The binder covers a face of the bacterial protein ApaG made of β-strands, along with a short helix and loop at its edge. This surface mixes exposed aromatic and aliphatic side chains with arginines and glutamates. All structures and binding outcomes here are computed predictions, and none comes from an experiment.

Target sequence: MPSYELTVQVRARYLSEQSEPEQGNYAFAYTITIRNTGDVPSQLISRHWVITDADDQVQEVSGLGVVGHQPLLPPGESFEYTSWATIKTPVGTMRGEYFCVAEDGHRFEAPIPEFALVMPRMLH

Starting design, a helical minibinder of 77 residues: SREEKVRQARRIIDQFIAAFGGPAAEALQANYPEVLEALLASDAKDPEDLAVAFLRYLREKMGYSKSSILEAMKKNP

In silico complex, binder last:
């Protein structure tokens, strides 16, 4: 039986020079690595994000592709991109999924595991 | 690798061109070769360093306001 799986790894970084904490603007860069860990060449079609801040305010974003691409990944291949998010509190989370179609027509979702967006503290 | 640094730099620039729109996007497009060269010449070691270098270049060399950059960042997470 074919297996259908894109595995997602994320890392995030606070952008201190772009953020305006006194104005409630906390900017982050995040880098996603998407790898086809299944058996069938598969294409990322669209994304869905749920972004939650520390006041439980939620943003939902859906859109075609990622950074202007709908990558087609043969088994074992990966695609890496960096994008941005802003939240209104110094701490929050992101989670979601990619909607994918394999070459044989099978549709599946690739989960984006929840990750934290955290403004680091300075310690003396 | 240098090839990967070029790909990541182009993706960052292209994403902001799409996010800005209007005159800000036109200015970035017109200066594309200079911006790309600056990112490649930087000592950025990963895509997040490239993003930091790019945002700093926009503010310091191209005169983009922090608020306009933040508004562009909100558009397509």
């Amino acid at each position: 039986m074919p297996s259908y799986e894109l595995t997602v790894q994320v890392r995030a970084r606070y952008l201190s020079e772009q953020s305006e904490p006194e104005q409630g603007n906390y900017a982050f860069a995040y880098t996603i690595t998407i790898r086809n860990t299944g058996d069938v060449p598969s294409q990322l079609i669209s994304r869905h994000w749920v972004i939650t801040d520390a006041d439980d305010q939620v943003q939902e974003v859906s859109g075609l592709g990622v950074v202007g691409h709908q990558p087609l990944l043969p088994p074992g291949e990966s695609f890496e991109y960096t994008s941005w998010a802003t939240i209104k509190t110094p701490v929050g989370t992101m989670r979601g999924e990619y909607f994918c179609v394999a070459e044989d027509g099978h549709r599946f979702e690739a989960p984006i595991p929840e990750f934290a967006l955290v403004m680091p503290r300075m310690l003396h | 690798s240098r090839e990967e640094k070029v790909r990541q730099a182009r993706r960052i620039i292209d994403q902001f061109i799409a996010a800005f729109g209007g005159p800000a996007a036109e200015a970035l497009q017109a200066n594309y070769p200079e911006v790309l060269e600056a990112l490649l010449a930087s000592d950025a070691k990963d895509p997040e360093d490239l993003a930091v270098a790019f945002l700093r270049y926009l503010r310091e060399k191209m005169g983009y306001s922090k608020s306009s950059i933040l508004e562009a960042m909100k558009k397509n997470p």

Each mutant is made from, and compared with, the incumbent, meaning the best design so far. Residues belong to the binder unless identified as the target's.

## Mutant 1: E4→V

The takeaway for E4→V is that predicted binding holds steady. Valine removes a negative charge in helix 1 that lies near target E80, but finds no lasting contact, and Q8 loses its hydrogen bond to that glutamate's backbone. The two effects may cancel. The starting design remains the incumbent.

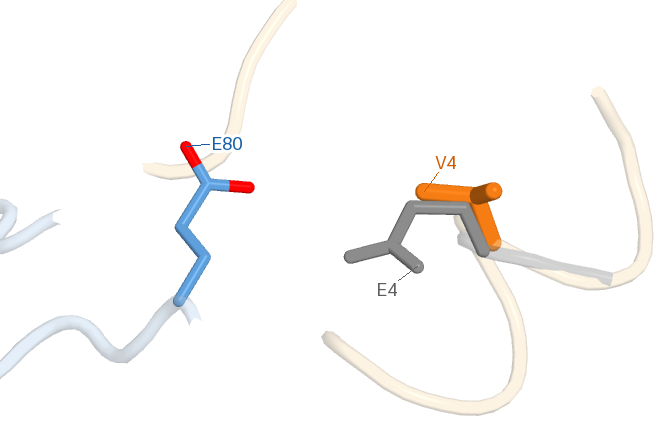
E4→V beside target E80, with the old side chain gray, the new one orange and the target blue. Only one of the repeated predictions is pictured each time, with dashes for its possible hydrogen bonds; some don't hold up in repeat predictions, and the text doesn't count them.

## Mutant 2: L55→F + L70→V

Under L55→F + L70→V, modelled binding is essentially unaffected. In helix 3, phenylalanine keeps target Q18 and reaches target W84, while valine in helix 4 trades target Q18 and E20 for target N25. Q15 loses its contacts with target S83 and W84, possibly offsetting the new packing. Neither mutation is kept.

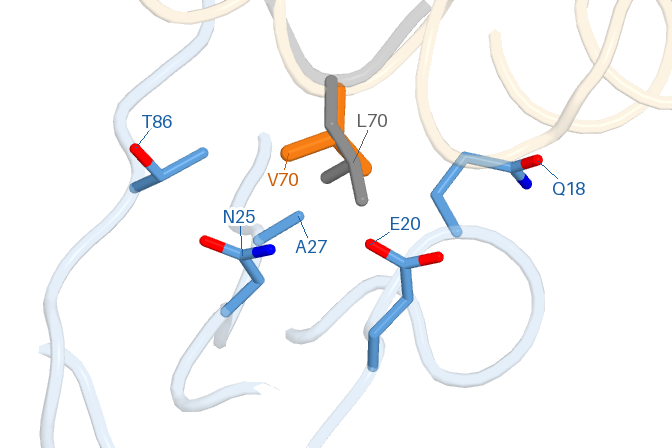
L70→V with target Q18, E20 and N25.

## Mutant 3: I69→Y

The predicted outcome of I69→Y is a large loss of binding. Both side chains rest against target Q18 from helix 4, but with tyrosine, R59 loses its salt bridge to target E17 and its hydrogen bond to target Q18. M73 also leaves that glutamine. The bulky ring probably crowds its neighbours, and isoleucine stays.

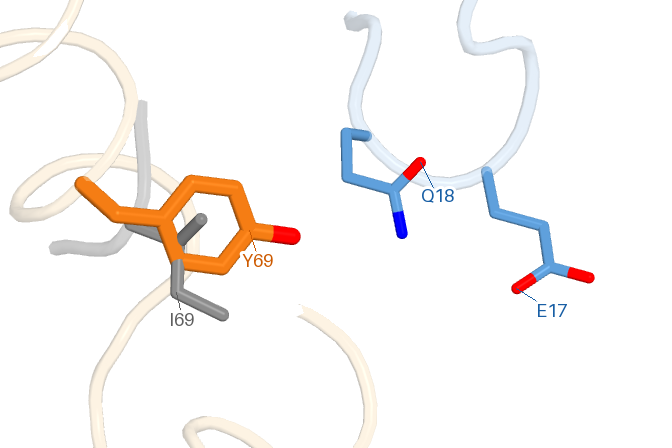
I69→Y beside target E17 and Q18.

## Mutant 4: Q15→I

For Q15→I, the computed result is that binding deteriorates. In helix 1, glutamine hydrogen-bonds to target S83 and lies against target W84. Isoleucine keeps the tryptophan contact and adds target V67, but cannot form the hydrogen bond. Extra hydrophobic contact seems a poor exchange here, so the mutation is dropped.

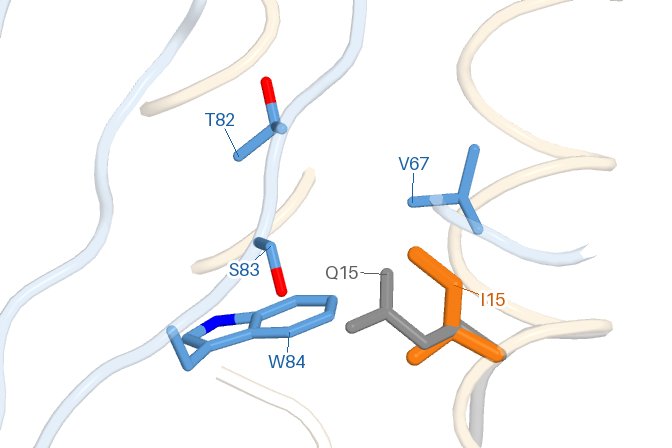
Q15→I among target V67, S83 and W84.

## Mutant 5: P47→S

With P47→S, predicted binding is about the same. Proline, at the start of helix 3, only grazes the target. Serine adds a hydrogen bond to target T82 while E48 loses one to target T31, perhaps an even trade. The incumbent stands.

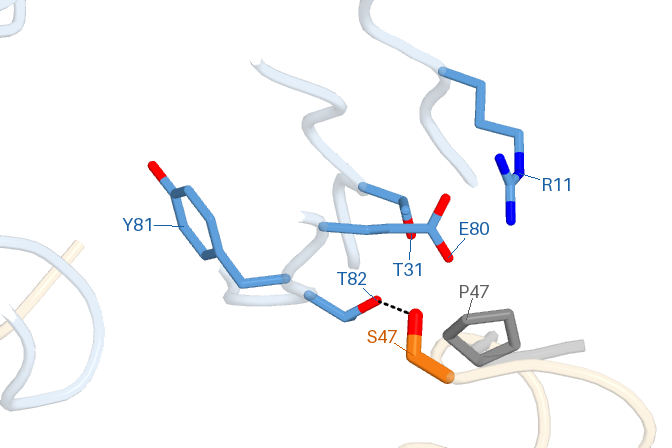
P47→S near target R11, T31 and T82.

## Mutant 6: P47→G

P47→G brings a predicted gain in binding. Glycine makes as little contact as proline, but Q15 gains a hydrogen bond to the backbone of target T82. Since serine does not help, having no side chain may be what lets the binder settle against the strands. This mutant becomes the incumbent.

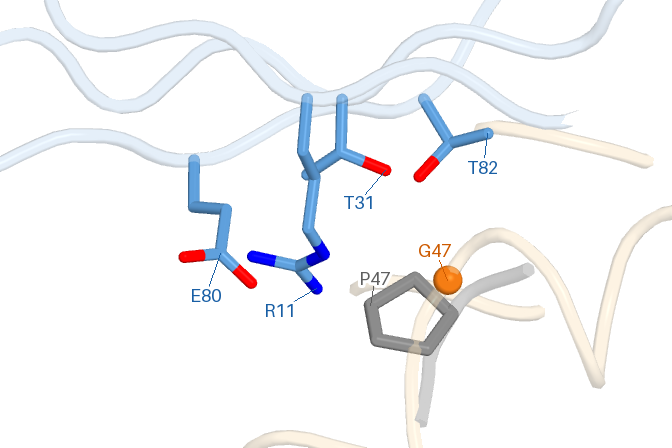
P47→G near target R11, T31 and T82.

## Mutant 7: Q15→H

The takeaway for Q15→H is that modelled binding stays level. Histidine gives up the backbone bond to target T82, but still touches target V67 and W84, and now packs against target S83 as well as hydrogen-bonding to it. Keeping that bond may explain why it is tolerated where isoleucine is not. The incumbent is unchanged.

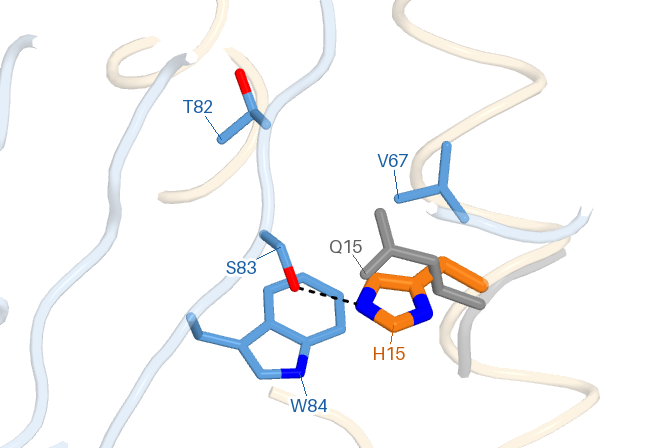
Q15→H among target V67, T82, S83 and W84.

## Mutant 8: K66→V

Under K66→V, predicted binding is worse. Valine in helix 4 preserves packing against target Q18 and E20, but the position's hydrogen bonds to target E17 and Q18 disappear. New bonds from M73 and K74 apparently do not compensate. A long, positive side chain probably suits this acidic edge better, and lysine stays.

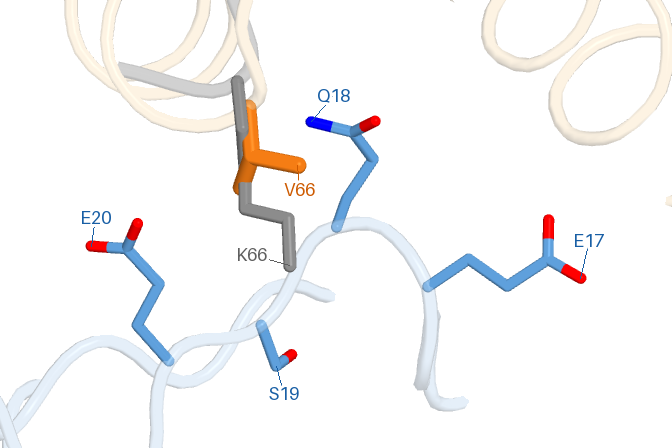
K66→V beside target E17, Q18, S19 and E20.

## Mutant 9: Q15→H + E48→L

The computed outcome of Q15→H + E48→L is a gain in binding. Histidine repeats its earlier contacts. Leucine in helix 3 gives up a salt bridge to target R11 and a hydrogen bond to target T31, but extends the packing from target R11 and R13 to target A29, Y30 and T31. D46 takes over the salt bridge.

Because Q15→H alone is neutral, the gain likely comes from leucine covering more of the strands, alone or in concert with histidine. Both mutations enter the incumbent.

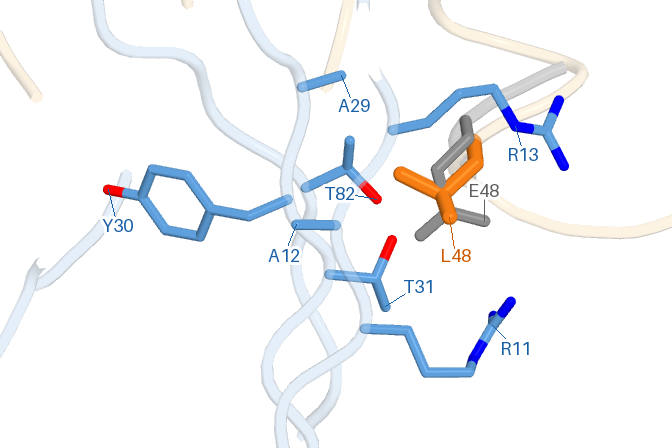
E48→L against target R11, R13, A29, Y30 and T31.

## Mutant 10: L55→M

For L55→M, the prediction is that binding holds steady. Leucine only brushes the target in this incumbent, whereas methionine lies against target L15, Q18 and W84. However, K66 loses its hydrogen bonds to target E17 and Q18, which may balance the benefit. Leucine is retained.

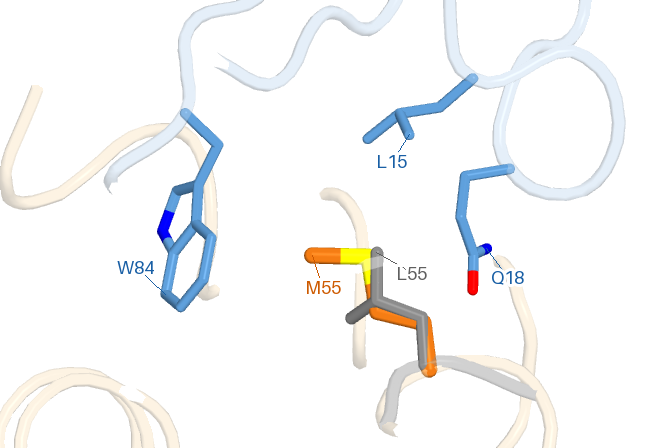
L55→M with target L15, Q18 and W84.

## Mutant 11: R11→P + R59→Y

With R11→P + R59→Y, modelled binding is far worse. The binder's R11 lies against target F79 and hydrogen-bonds to the backbone of target E80. Proline touches target V67 instead and may distort helix 1. In helix 3, tyrosine loses R59's links to target E17 and Q18 and finds no stable replacement. Either mutation could dominate the loss, and both are discarded.

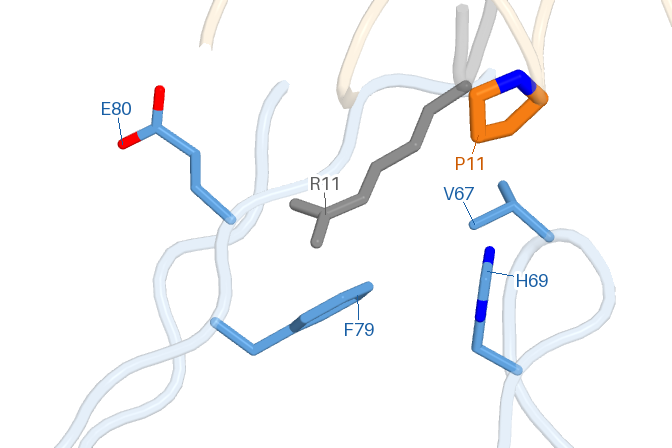
R11→P near target V67, F79 and E80.

## Mutant 12: K66→Q + I69→S

K66→Q + I69→S produces a predicted loss of binding. Glutamine keeps lysine's packing and hydrogen-bonds to the backbone of target E17, Q18 and S19, but carries no charge. Serine loses isoleucine's contact with target Q18, and R59's hydrogen bond there also goes. The missing charge, the missing bulk or both may be responsible. Neither mutation is carried forward.

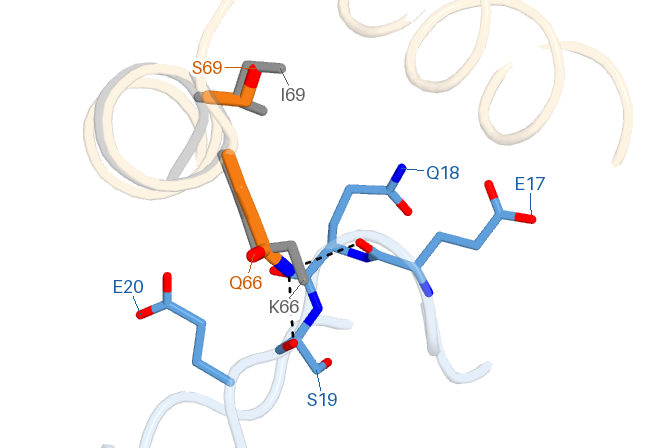
K66→Q + I69→S beside target E17, Q18, S19 and E20.

## Mutant 13: R11→V + D49→W

The takeaway for R11→V + D49→W is that computed binding deteriorates sharply. Valine exchanges target F79 and E80 for target V67, although R7 picks up the abandoned contacts. Tryptophan in helix 3 replaces a salt bridge to target R13 with packing alone. Losing either charged residue could be costly, but their effects cannot be separated. The incumbent stands.

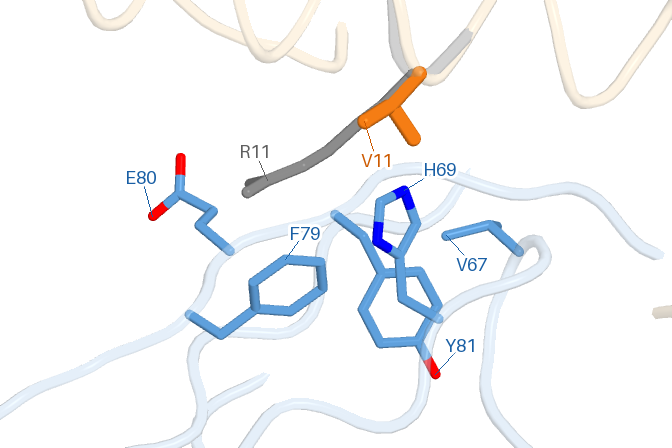
R11→V near target V67, F79 and E80.

## Mutant 14: P77→Y

Under P77→Y, predicted binding is largely unaffected. The terminal proline touches target I51 and V61, and its backbone hydrogen-bonds to target R47. Tyrosine loses that bond, but adds packing with target Q59, W84 and A85 and hydrogen bonds to target Q59 and T86. The contacts do not explain why this brings no gain. The incumbent is unchanged.

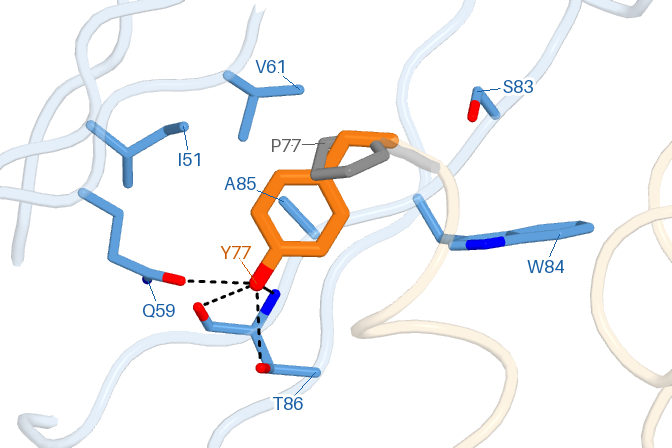
P77→Y among target I51, Q59, V61, W84 and T86.

## Mutant 15: I12→V + D46→P

The modelled outcome of I12→V + D46→P is a large loss of binding. In helix 1, valine touches target W84 in place of target T82, while proline in the loop before helix 3 removes the salt bridge to target R11. R59 and K66 also lose hydrogen bonds. With E48 already replaced, leaving target R11 without an acidic partner may hurt, though neither mutation is tested alone. Both are dropped.

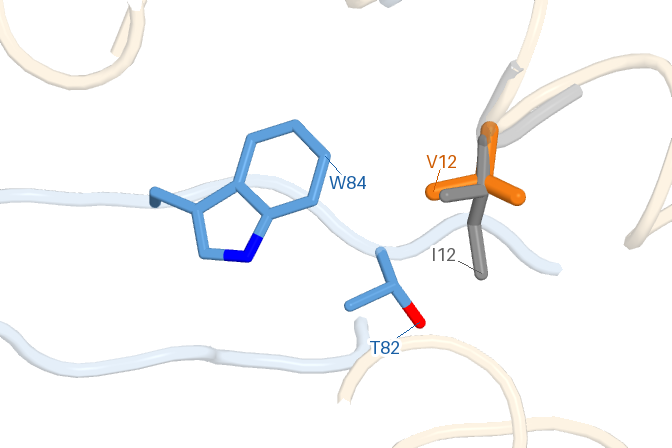
I12→V beside target T82 and W84.

## Mutant 16: F16→M + P77→Y

For F16→M + P77→Y, the prediction is that binding improves. Methionine in helix 1 rests on target W84, as phenylalanine does. Tyrosine repeats its earlier contacts and now adds backbone hydrogen bonds to target Y30 and S83, while L55 reaches target L15.

Since P77→Y alone is neutral, the gain comes from F16→M or from the combination. A flexible methionine may leave the binder's tail more room around target W84. Both mutations are kept.

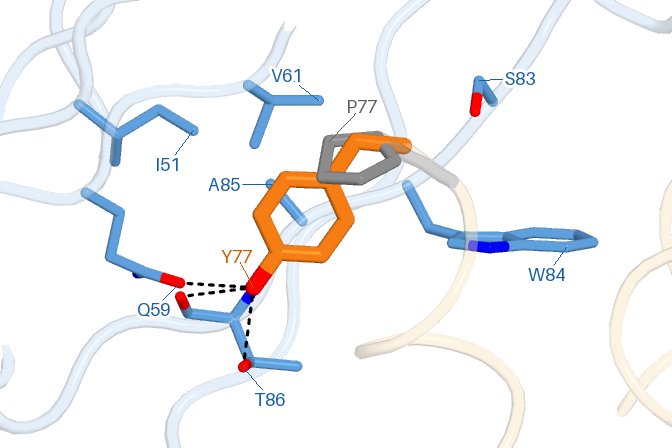
P77→Y among target I51, Q59, V61, S83, W84 and T86.

## The final design and what ApaG favors

The best design carries Q15→H + F16→M + P47→G + E48→L + P77→Y. It is predicted to bind far better than the start, and its interface is modelled with confidence.

Final sequence: SREEKVRQARRIIDHMIAAFGGPAAEALQANYPEVLEALLASDAKDGLDLAVAFLRYLREKMGYSKSSILEAMKKNY

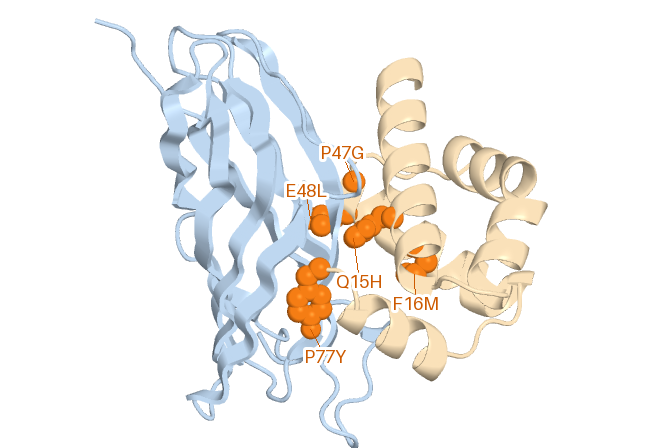
The final complex, with the target pale blue, the binder pale orange and side chains that differ from the start as orange spheres.

Over the strands, the predictions favor glycine at binder position 47 and leucine at 48, flanked by aspartates at 46 and 49 that pair with target R11 and R13. Position 15 does best with a side chain that hydrogen-bonds to target S83, either glutamine or histidine. Around target W84, methionine at 16 with tyrosine at 77 is the preferred combination. At the edge formed by target E17, Q18 and E20, the predictions favor positive side chains at 59 and 66 and a medium-sized aliphatic one at 69.

They disfavor tyrosine at 69 and branched hydrophobic residues at 15 or 66. Replacing the binder's R11, D46, D49 or R59 also looks risky, though that evidence comes only from double mutants. Extra packing at 55, or at 77 alone, brings no predicted gain, so a new contact is best weighed against the hydrogen bonds and salt bridges it displaces.